# Fitting a nanobody to Helicobacter pylori restriction endonuclease subunit S

This site on restriction endonuclease subunit S from Helicobacter pylori poses a mixed chemical problem. A binder has to cover a loop tryptophan, a nonpolar helical surface and a patch of strand while accommodating the charged groups among them. All structures and binding outcomes here come from computation, not experiment.

Target: MDALTTPLNWQRVRLGDICEIVKGQQINKISLNNTDKYPVINGGIDFLGYTNKFNVSKNTIAISEGGTCGYVRFMTSNFWSGGHNYSLQKISNKVNNLCLYHILKSYEKDIMKLGVGSGLKNIQLKALKDFEIPLPPLNEQIAIANILSDLDHYLYTLDALILKKESVKKA

Starting nanobody: QVQLQESGGGLVQAGGSLRLSCAASGNIRSILHSGWYRQAPGKEREFVAGILSGLIAYADSVKGRFTISRDNAKNTVYLQMNSLKPEDTAVYYCAAVDKKFMRRYWGQGTQVTVSS

Computed backbone of the complex, before any changes:
């Protein structure tokens, strides 16, 4: 066996071993509006509304628990995580959050398959904790994140409205 | 199983250019990451450039000089190397990470030699 067949330096990891997965808290939909500062994320692709308080800080990955269960997003603002949403908090210092988001997004269809139920599906916390992903070496993660932050800024400022409209049509 | 075959290496003068190719065969639809790495004699293998789900990253030492790209119709990843320097002399390896089995596969490598 030569060096070209030696085990990979990418590691298979459980999601629950690299972060804390936190279910959100219900909020009264009647209290939401279009003028407050913080978006409210629940099970759907679209924001449920806006509110003047938040329970999750910006730069956090969110995964829908119900509705469009398994939908993976990266929140660039502080937000309220609702009762049908998970947020990935306390990310390990061996993991870059933006890189993790893109790995999880590439596995989004597999994450959606974790949903159980005959009608509206939900993802159980244990199933999400046990979900495995390949994790690159930290230097490769950082190289990806540096490129992505420049690209995400550009796309966010120029094409964000188009992406929002496309997401509404798919919900 | 993914099999990788590099080509396009050779001897080039400083300031010159080369284009490396990495042809993939086997279970190609399961590739999560494609990348180029290099190893100079007596040194450890280092990251050069990579594509993760369509997103491209470069090592600082090659940024602005090298360009990675993928042709999905040919199942081939390229590394266009411009403004080559003697310190770019190395064996260049392509690699892919399988999405399903989460395993990295390596090609056999292609020699790039940059003379002054």
């Amino acid at each position: 066996m030569d060096a070209l067949t030696t085990p990979l330096n990418w590691q298979r990891v459980r999601l629950g071993d690299i972060c804390e997965i936190v279910k959100g808290q219900q909020i009264n939909k009647i209290s939401l509006n279009n003028t407050d500062k913080y978006p409210v994320i629940n099970g759907g692709i679209d924001f449920l509304g806006y509110t003047n308080k938040f329970n999750v800080s910006k730069n956090t990955i969110a995964i829908s628990e119900g509705g469009t269960c398994g939908y993976v997003r990266f929140m660039t603002s502080n937000f309220w995580s609702g009762g049908h949403n998970y947020s990935l908090q306390k990310i390990s210092n061996k993991v870059n959050n933006l890189c993790l988001y893109h790995i999880l997004k590439s596995y989004e269809k597999d994450i959606m398959k974790l949903g159980v139920g005959s009608g509206l599906k939900n993802i159980q916390l244990k199933a999400l904790k046990d979900f495995e992903i390949p994790l690159p070496p930290l230097n490769e993660q950082i190289a990806i994140a540096n490129i992505l932050s420049d690209l995400d800024h550009y796309l966010y400022t120029l094409d964000a409205l188009i992406l929002k409209k496309e997401s509404v049509k798919k919900a | 199983q993914v099999q990788l075959q590099e080509s396009g290496g050779g001897l080039v003068q400083a300031g010159g250019s080369l284009r490396l190719s990495c042809a993939a065969s086997g279970n190609i639809r399961s590739i999560l990451h494609s990348g180029w790495y290099r190893q100079a004699p007596g040194k450890e293998r280092e990251f050069v450039a990579g594509i993760l789900s369509g997103l491209i990253a470069y090592a600082d030492s090659v940024k602005g000089r090298f360009t990675i790209s993928r042709d999905n119709a040919k199942n081939t990843v390229y590394l266009q190397m411009n403004s080559l320097k003697p310190e770019d002399t190395a064996v260049y390896y392509c690699a892919a990470v399988d999405k399903k089995f989460m395993r990295r596969y390596w090609g056999q490598g292609t020699q790039v030699t940059v003379s002054s």

Numbering is sequential along each chain, not by an antibody scheme. Initially, binder His33, Leu52, Val97 and Arg104 surround target Trp10. The nanobody's second binding loop, CDR2, lies against the helices, CDR3 reaches the strands, and framework Tyr37 and Phe47 meet target Glu140.

## M102I

Binder Met102, in CDR3, lies against target Arg12, Tyr107, Glu132, Ile133 and Pro134. With the starting sequence as the working design, the predicted outcome for isoleucine is a large loss. No reliable pose emerges. The shorter, branched side chain may fit poorly with the nanobody seated this way.

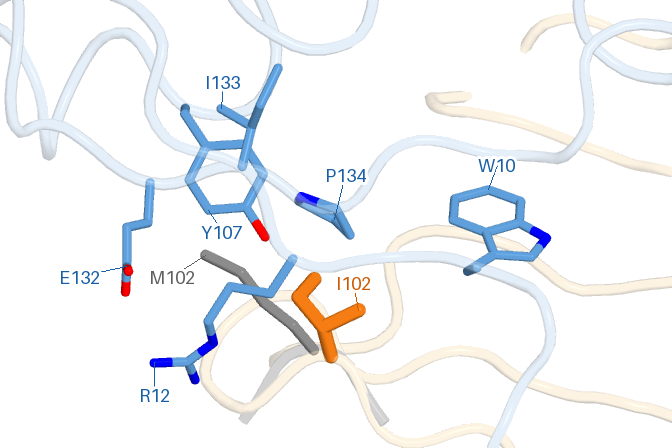
M102I overlaid on the earlier pose, with the old side chain gray, the new one orange, and target residues including Arg12, Tyr107 and Pro134 blue. Each close-up shows one of several predicted models, with close polar atoms joined by dashes; some don't hold up in repeat predictions, and the text doesn't count them.

## S53G + I56G + F101Y

These binder residues are peripheral: Ser53 grazes target His102 and Ser106, Ile56 target Ile147, and Phe101 target Arg12. In the model, the mutations render the binder less sticky. The mutant cannot be placed with confidence. Two glycines could make CDR2 costlier to order, though their effect is not separated from the tyrosine's.

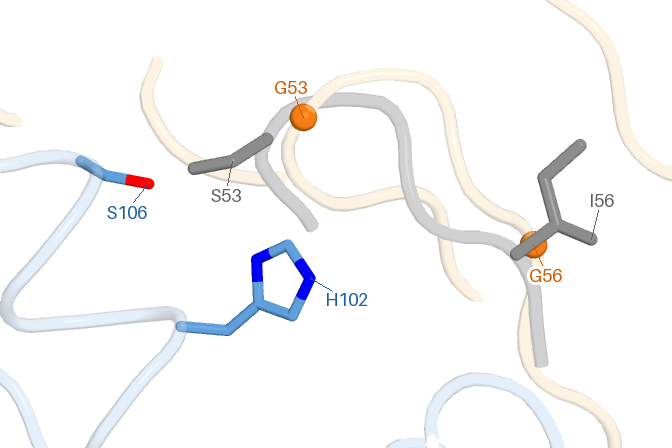
S53G and I56G beside target His102 and Ser106.

## S53Y + L55W + R103L

Binder Leu55 rests on target His102 and Leu148, while binder Ser53 skims the surface and Arg103 has no steady partner. The predicted interface is far worse than the working design's. With no dependable pose, crowding by two large rings in CDR2 is only a possibility.

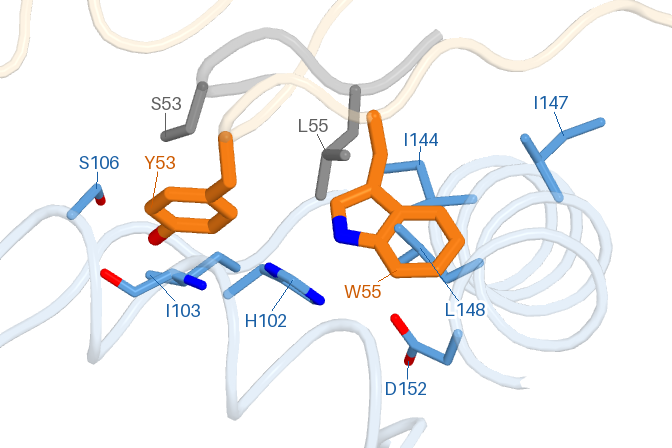
L55W and S53Y overlaid on the earlier pose, near target His102, Ser106 and Leu148.

## V97G

Binder Val97, in CDR3, sits against target Trp10. Under V97G, interaction is expected to be strongly disfavoured. No convincing arrangement is found. Glycine probably leaves a gap beside the indole ring and may also loosen the base of the loop.

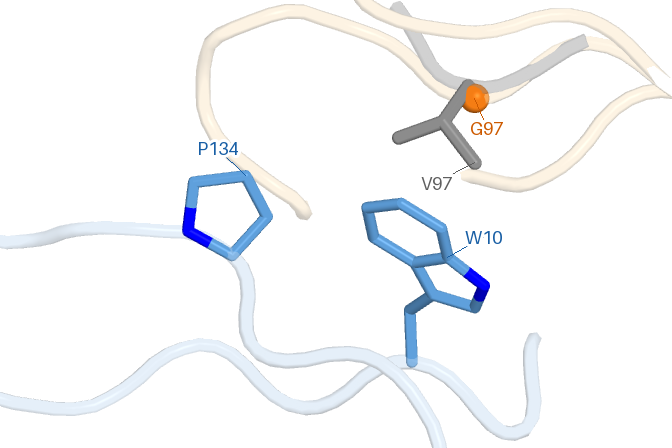
V97G overlaid on the earlier pose, with target Trp10 and Pro134.

## L55F

Here binder Leu55, the partner of target His102 and Leu148, changes alone. The computed outcome is a large loss of binding, and the pose is uncertain. Since phenylalanine is also hydrophobic, the likely trouble is its size or flat, rigid shape.

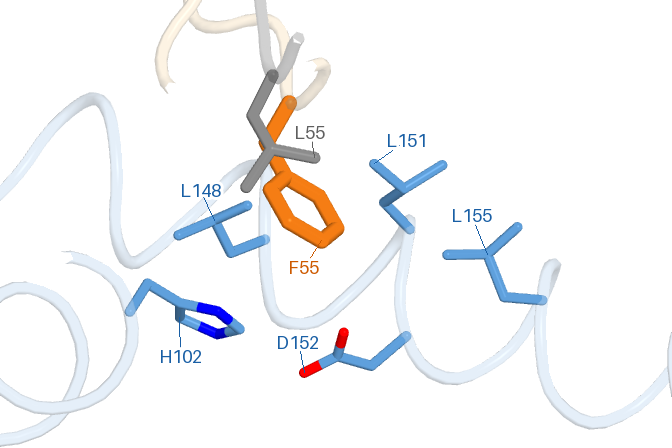
L55F near target His102, Leu148 and Leu151.

## Y58F

Binder Tyr58, in CDR2, only brushes target Ala143. Removing its hydroxyl leaves the modelled binder about as sticky as before. Phe58 grazes target Ala143 and Ile147, which suggests that the hydroxyl contributes little. The mutation is not kept.

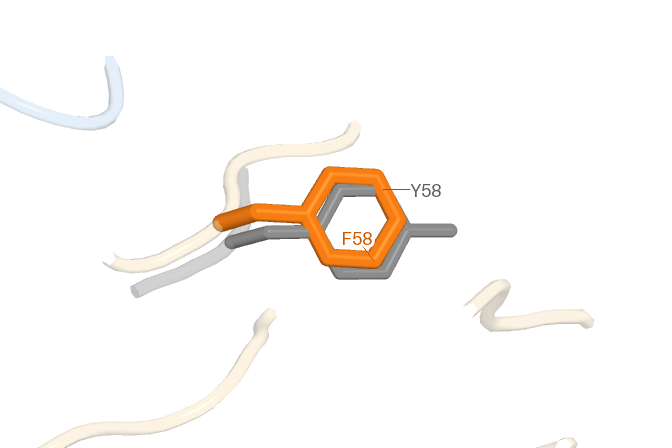
Y58F, with no target residue close enough to draw.

## H33F + L52F + L55K

Binder His33, in CDR1, touches target Trp10; Leu52 bridges target Trp10, Ile103 and Ile144; and Leu55 meets target His102 and Leu148. The predicted interface is about equal to that of the working design, which stays unchanged.

Phe33 keeps the tryptophan contact, Phe52 now lies on target His102 and Ile103, and Lys55 retains target Leu148, perhaps through its flexible hydrocarbon stem. Elsewhere, new contacts with target Pro7 and Ile147 may offset packing lost at target Pro134, Glu140 and Ala143.

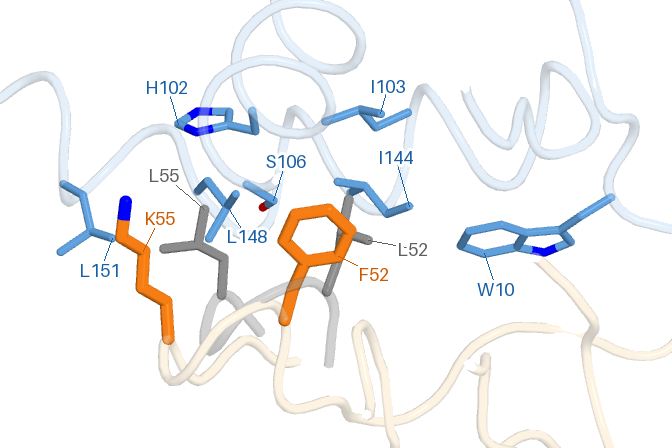
L52F and L55K among target Trp10, His102, Ile103 and Leu148.

## L55F + V97P + R104K

Binder Leu55 contacts the helices, Val97 and Arg104 flank target Trp10, and Arg104 also forms a salt bridge with target Glu140. With these mutations, interaction is predicted to be heavily disfavoured. There is no trustworthy pose. L55F is damaging alone and could suffice, so the proline and lysine cannot be judged individually.

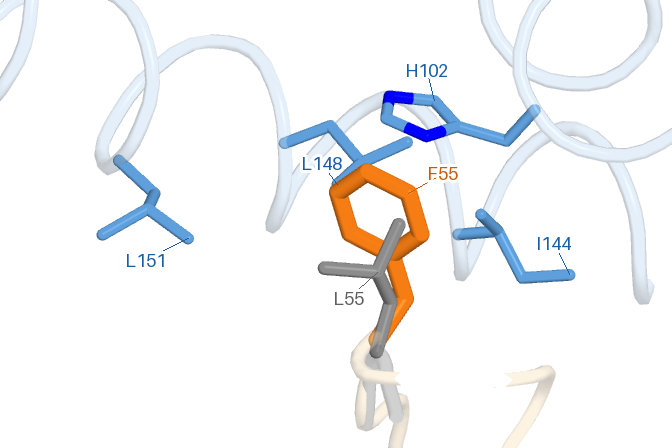
L55F overlaid on the earlier pose, with target His102, Ile144, Leu148 and Leu151.

## S53D + I56P

Binder Ser53 makes only glancing contact with target His102 and Ser106, as Ile56 does with target Ile147. The predicted binding outcome is a gain, and this mutant becomes the working design.

Asp53 settles against target Ser106, while Pro56 stays peripheral. Binder Ala57 and Tyr58 gain target Ile147, and framework Arg45 reaches target Pro7, although Ala57 leaves target Ala143 and binder Lys99 loses its salt bridge to target Asp110. The pair may seat CDR2 better against the helices.

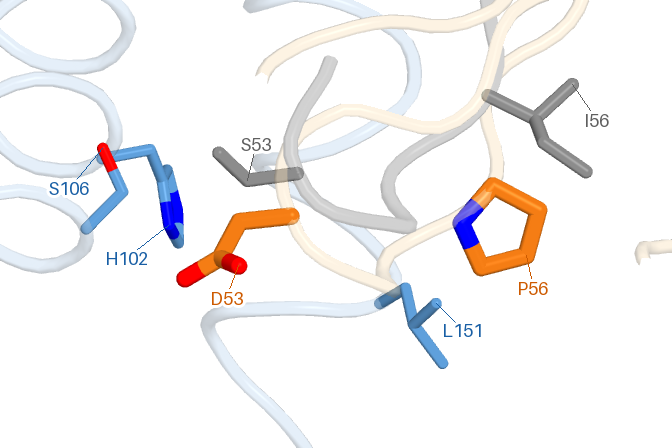
S53D and I56P with target His102, Ser106 and Leu151.

## H33Y + F101T + M102I

In the working design, His33 touches target Trp10, the Phe101 backbone hydrogen-bonds to target Arg12, and Met102 spans the strands and target Tyr107. The mutations make the binder far less sticky in the model, and are dropped.

Tyr33 and Thr101 preserve their contacts, but Ile102 holds only target Arg12 and Pro134. Binder Leu32 loses target Trp10 and Pro134, and binder Tyr58 loses target Ile147. Thinner packing across the site plausibly explains the result.

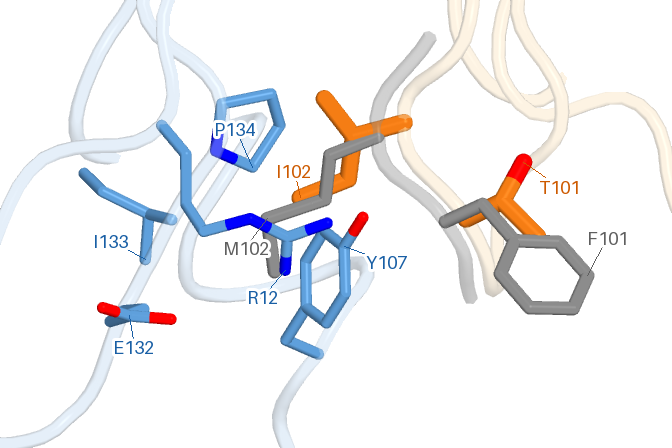
M102I and F101T near target Arg12, Tyr107 and Pro134.

## A57F + M102I + R104Q

Binder Ala57 touches target Ile144 and Ile147, and Met102 still spans the strands and target Tyr107. Binder Arg104 lies on target Trp10, pairs with target Glu140 and hydrogen-bonds to the backbone of target Leu8. The computed interface is better than the working design's, and all three mutations are carried forward.

The pose shifts. Phe57 covers target Glu140, Ala143 and Ile144; Ile102 contacts target Arg12, Glu132, Ile133 and Pro134; and Gln104 merely skims target Asn9 and Trp10. Binder Leu52 gains a backbone hydrogen bond to target His102, though some packing is lost elsewhere. The new seating may be what accommodates isoleucine, but no single mutation can take the credit.

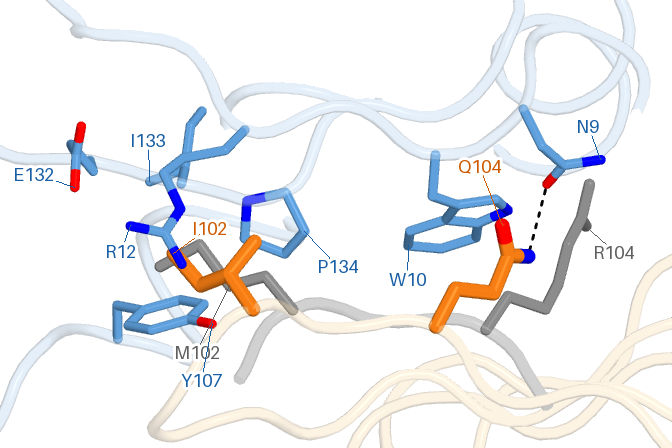
M102I and R104Q with target Asn9, Trp10, Arg12 and Pro134.

## F101T

Binder Phe101 hydrogen-bonds to target Arg12 through its backbone. Under F101T, interaction is expected to be favoured, and threonine joins the working design. The same bond persists, so the contacts do not explain the gain. Shedding a largely unused hydrophobic ring might help.

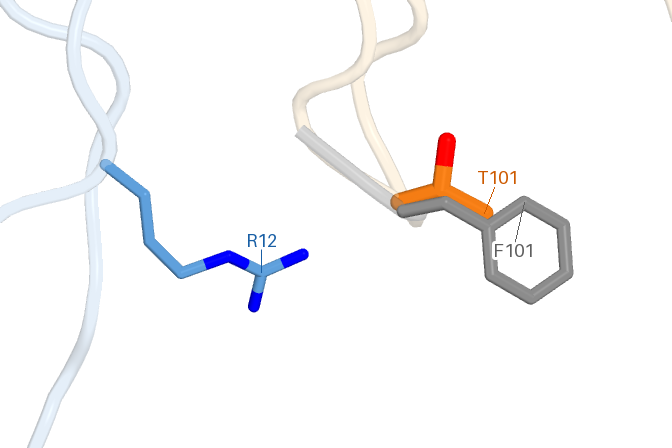
F101T beside target Arg12.

## T101Y

Binder Thr101, with its backbone bond to target Arg12, now becomes tyrosine. The predicted outcome is a wash, and threonine stays. The bond again survives. A ring is evidently tolerated, so any advantage over phenylalanine may lie in polarity more than size.

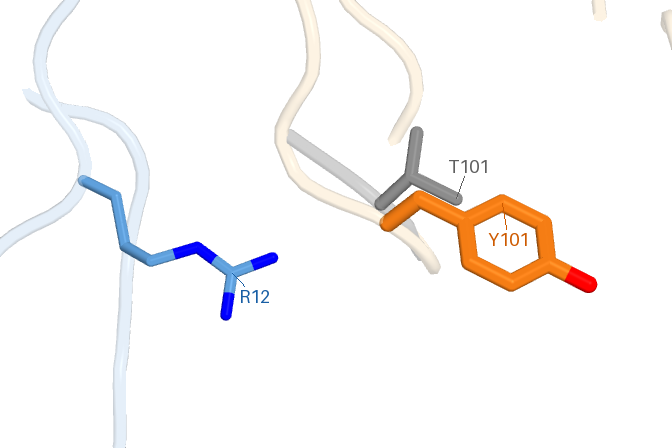
T101Y beside target Arg12.

## P56I

Binder Pro56 scarcely reaches target Ile147. Restoring isoleucine leaves the binder about equally sticky in the model, and proline is retained. Ile56 makes the same faint contact. This points to Asp53 as the likelier source of the earlier gain, although the background has since changed.

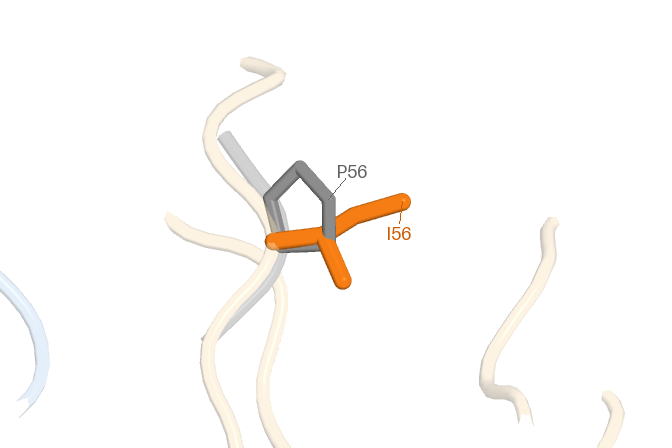
P56I, with no target residue near enough to show.

## I102P

Binder Ile102 rests on target Arg12, Glu132, Ile133 and Pro134. With proline, the predicted interface is worse than the working design's. Pro102 keeps only target Arg12 and Pro134, and binder Thr101 loses its hydrogen bond. Proline probably reaches less far and constrains the neighbouring backbone.

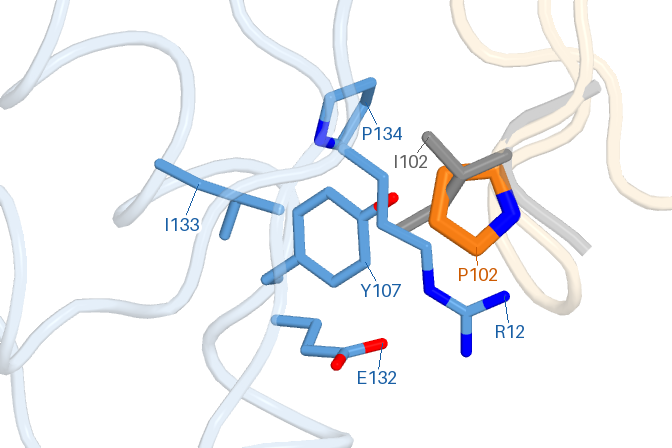
I102P with target Arg12, Glu132, Ile133 and Pro134.

## F57L + I102K

Binder Phe57 covers target Glu140, Ala143 and Ile144, while Ile102 occupies the strand patch. In this mutant, interaction is predicted to be strongly disfavoured.

Leu57 touches only target Ile144 and Ile147. Lys102 reaches target Tyr107 and hydrogen-bonds to the backbone of target Glu132, but gives up target Ile133, and the bond from binder Thr101 disappears. Reduced helix coverage and a positive charge near target Arg12 could both contribute.

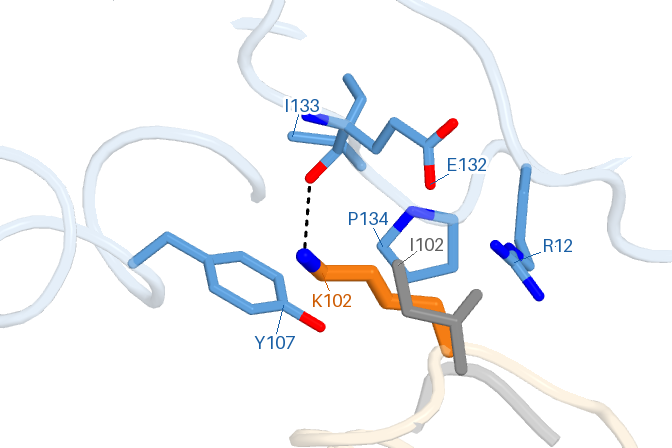
I102K among target Arg12, Tyr107, Glu132 and Ile133.

## L32P + F57H + Q104M

Binder Leu32 contacts target Tyr107 and Pro134, Phe57 lies on the helical surface, and Gln104 now rests against target Trp10 and hydrogen-bonds to its backbone. The computed binding outcome is a large loss, and the working design stands. No reliable pose is obtained. Proline may distort CDR1, histidine is more polar than phenylalanine, and methionine lacks glutamine's amide, but their effects cannot be separated.

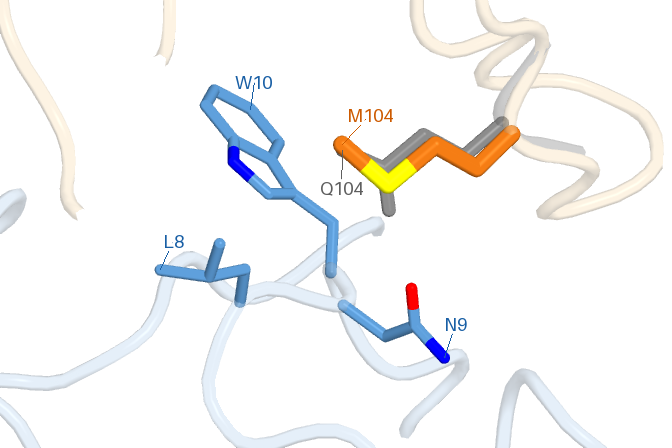
Q104M overlaid on the earlier pose, with target Leu8, Asn9 and Trp10.

## S53D + I56P + A57F + F101T + M102I + R104Q

The best design overall carries these six mutations and is predicted to bind far better than the starting nanobody, with a confidently modelled interface.

Final nanobody: QVQLQESGGGLVQAGGSLRLSCAASGNIRSILHSGWYRQAPGKEREFVAGILDGLPFYADSVKGRFTISRDNAKNTVYLQMNSLKPEDTAVYYCAAVDKKTIRQYWGQGTQVTVSS

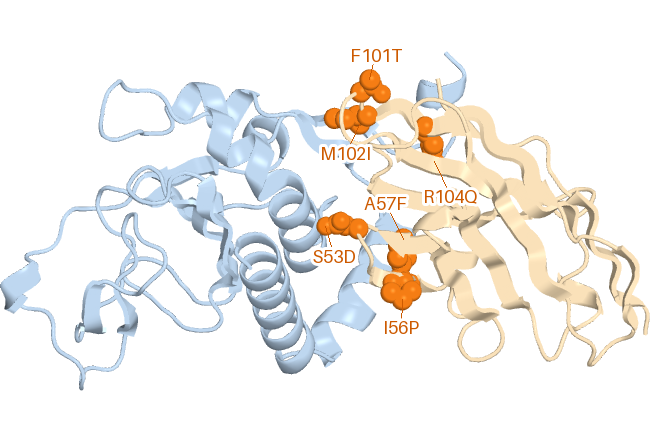
The final complex, with the target pale blue, the binder pale orange and side chains that differ from the start as orange spheres.

## What this target wants from a binder

Around target Trp10, the predictions favour close packing from binder His33, Leu52, Val97 and Gln104. Valine's compact nonpolar side chain appears especially important. Position 104 can do without a salt bridge when a neutral amide bonds to the target backbone, and framework Tyr37 still supplies a hydrogen bond to target Glu140.

Along the helices, they favour binder Leu55 and a broad nonpolar ring at 57, with Asp53 hydrogen-bonding to target Ser106 at the edge. On the strands, binder position 102 does best with a hydrophobic side chain that reaches target Ile133, either methionine or isoleucine depending on the accompanying mutations. Beside it, position 101 works through its backbone and suits threonine or tyrosine, while binder Leu32 and Lys99 cover target Tyr107.

The predictions argue against glycine at binder position 97, large aromatic rings at 55 and proline at 102. More tentatively, since these come only in combinations, they also discourage extra glycines in CDR2, proline at 32 and a positive charge at 102.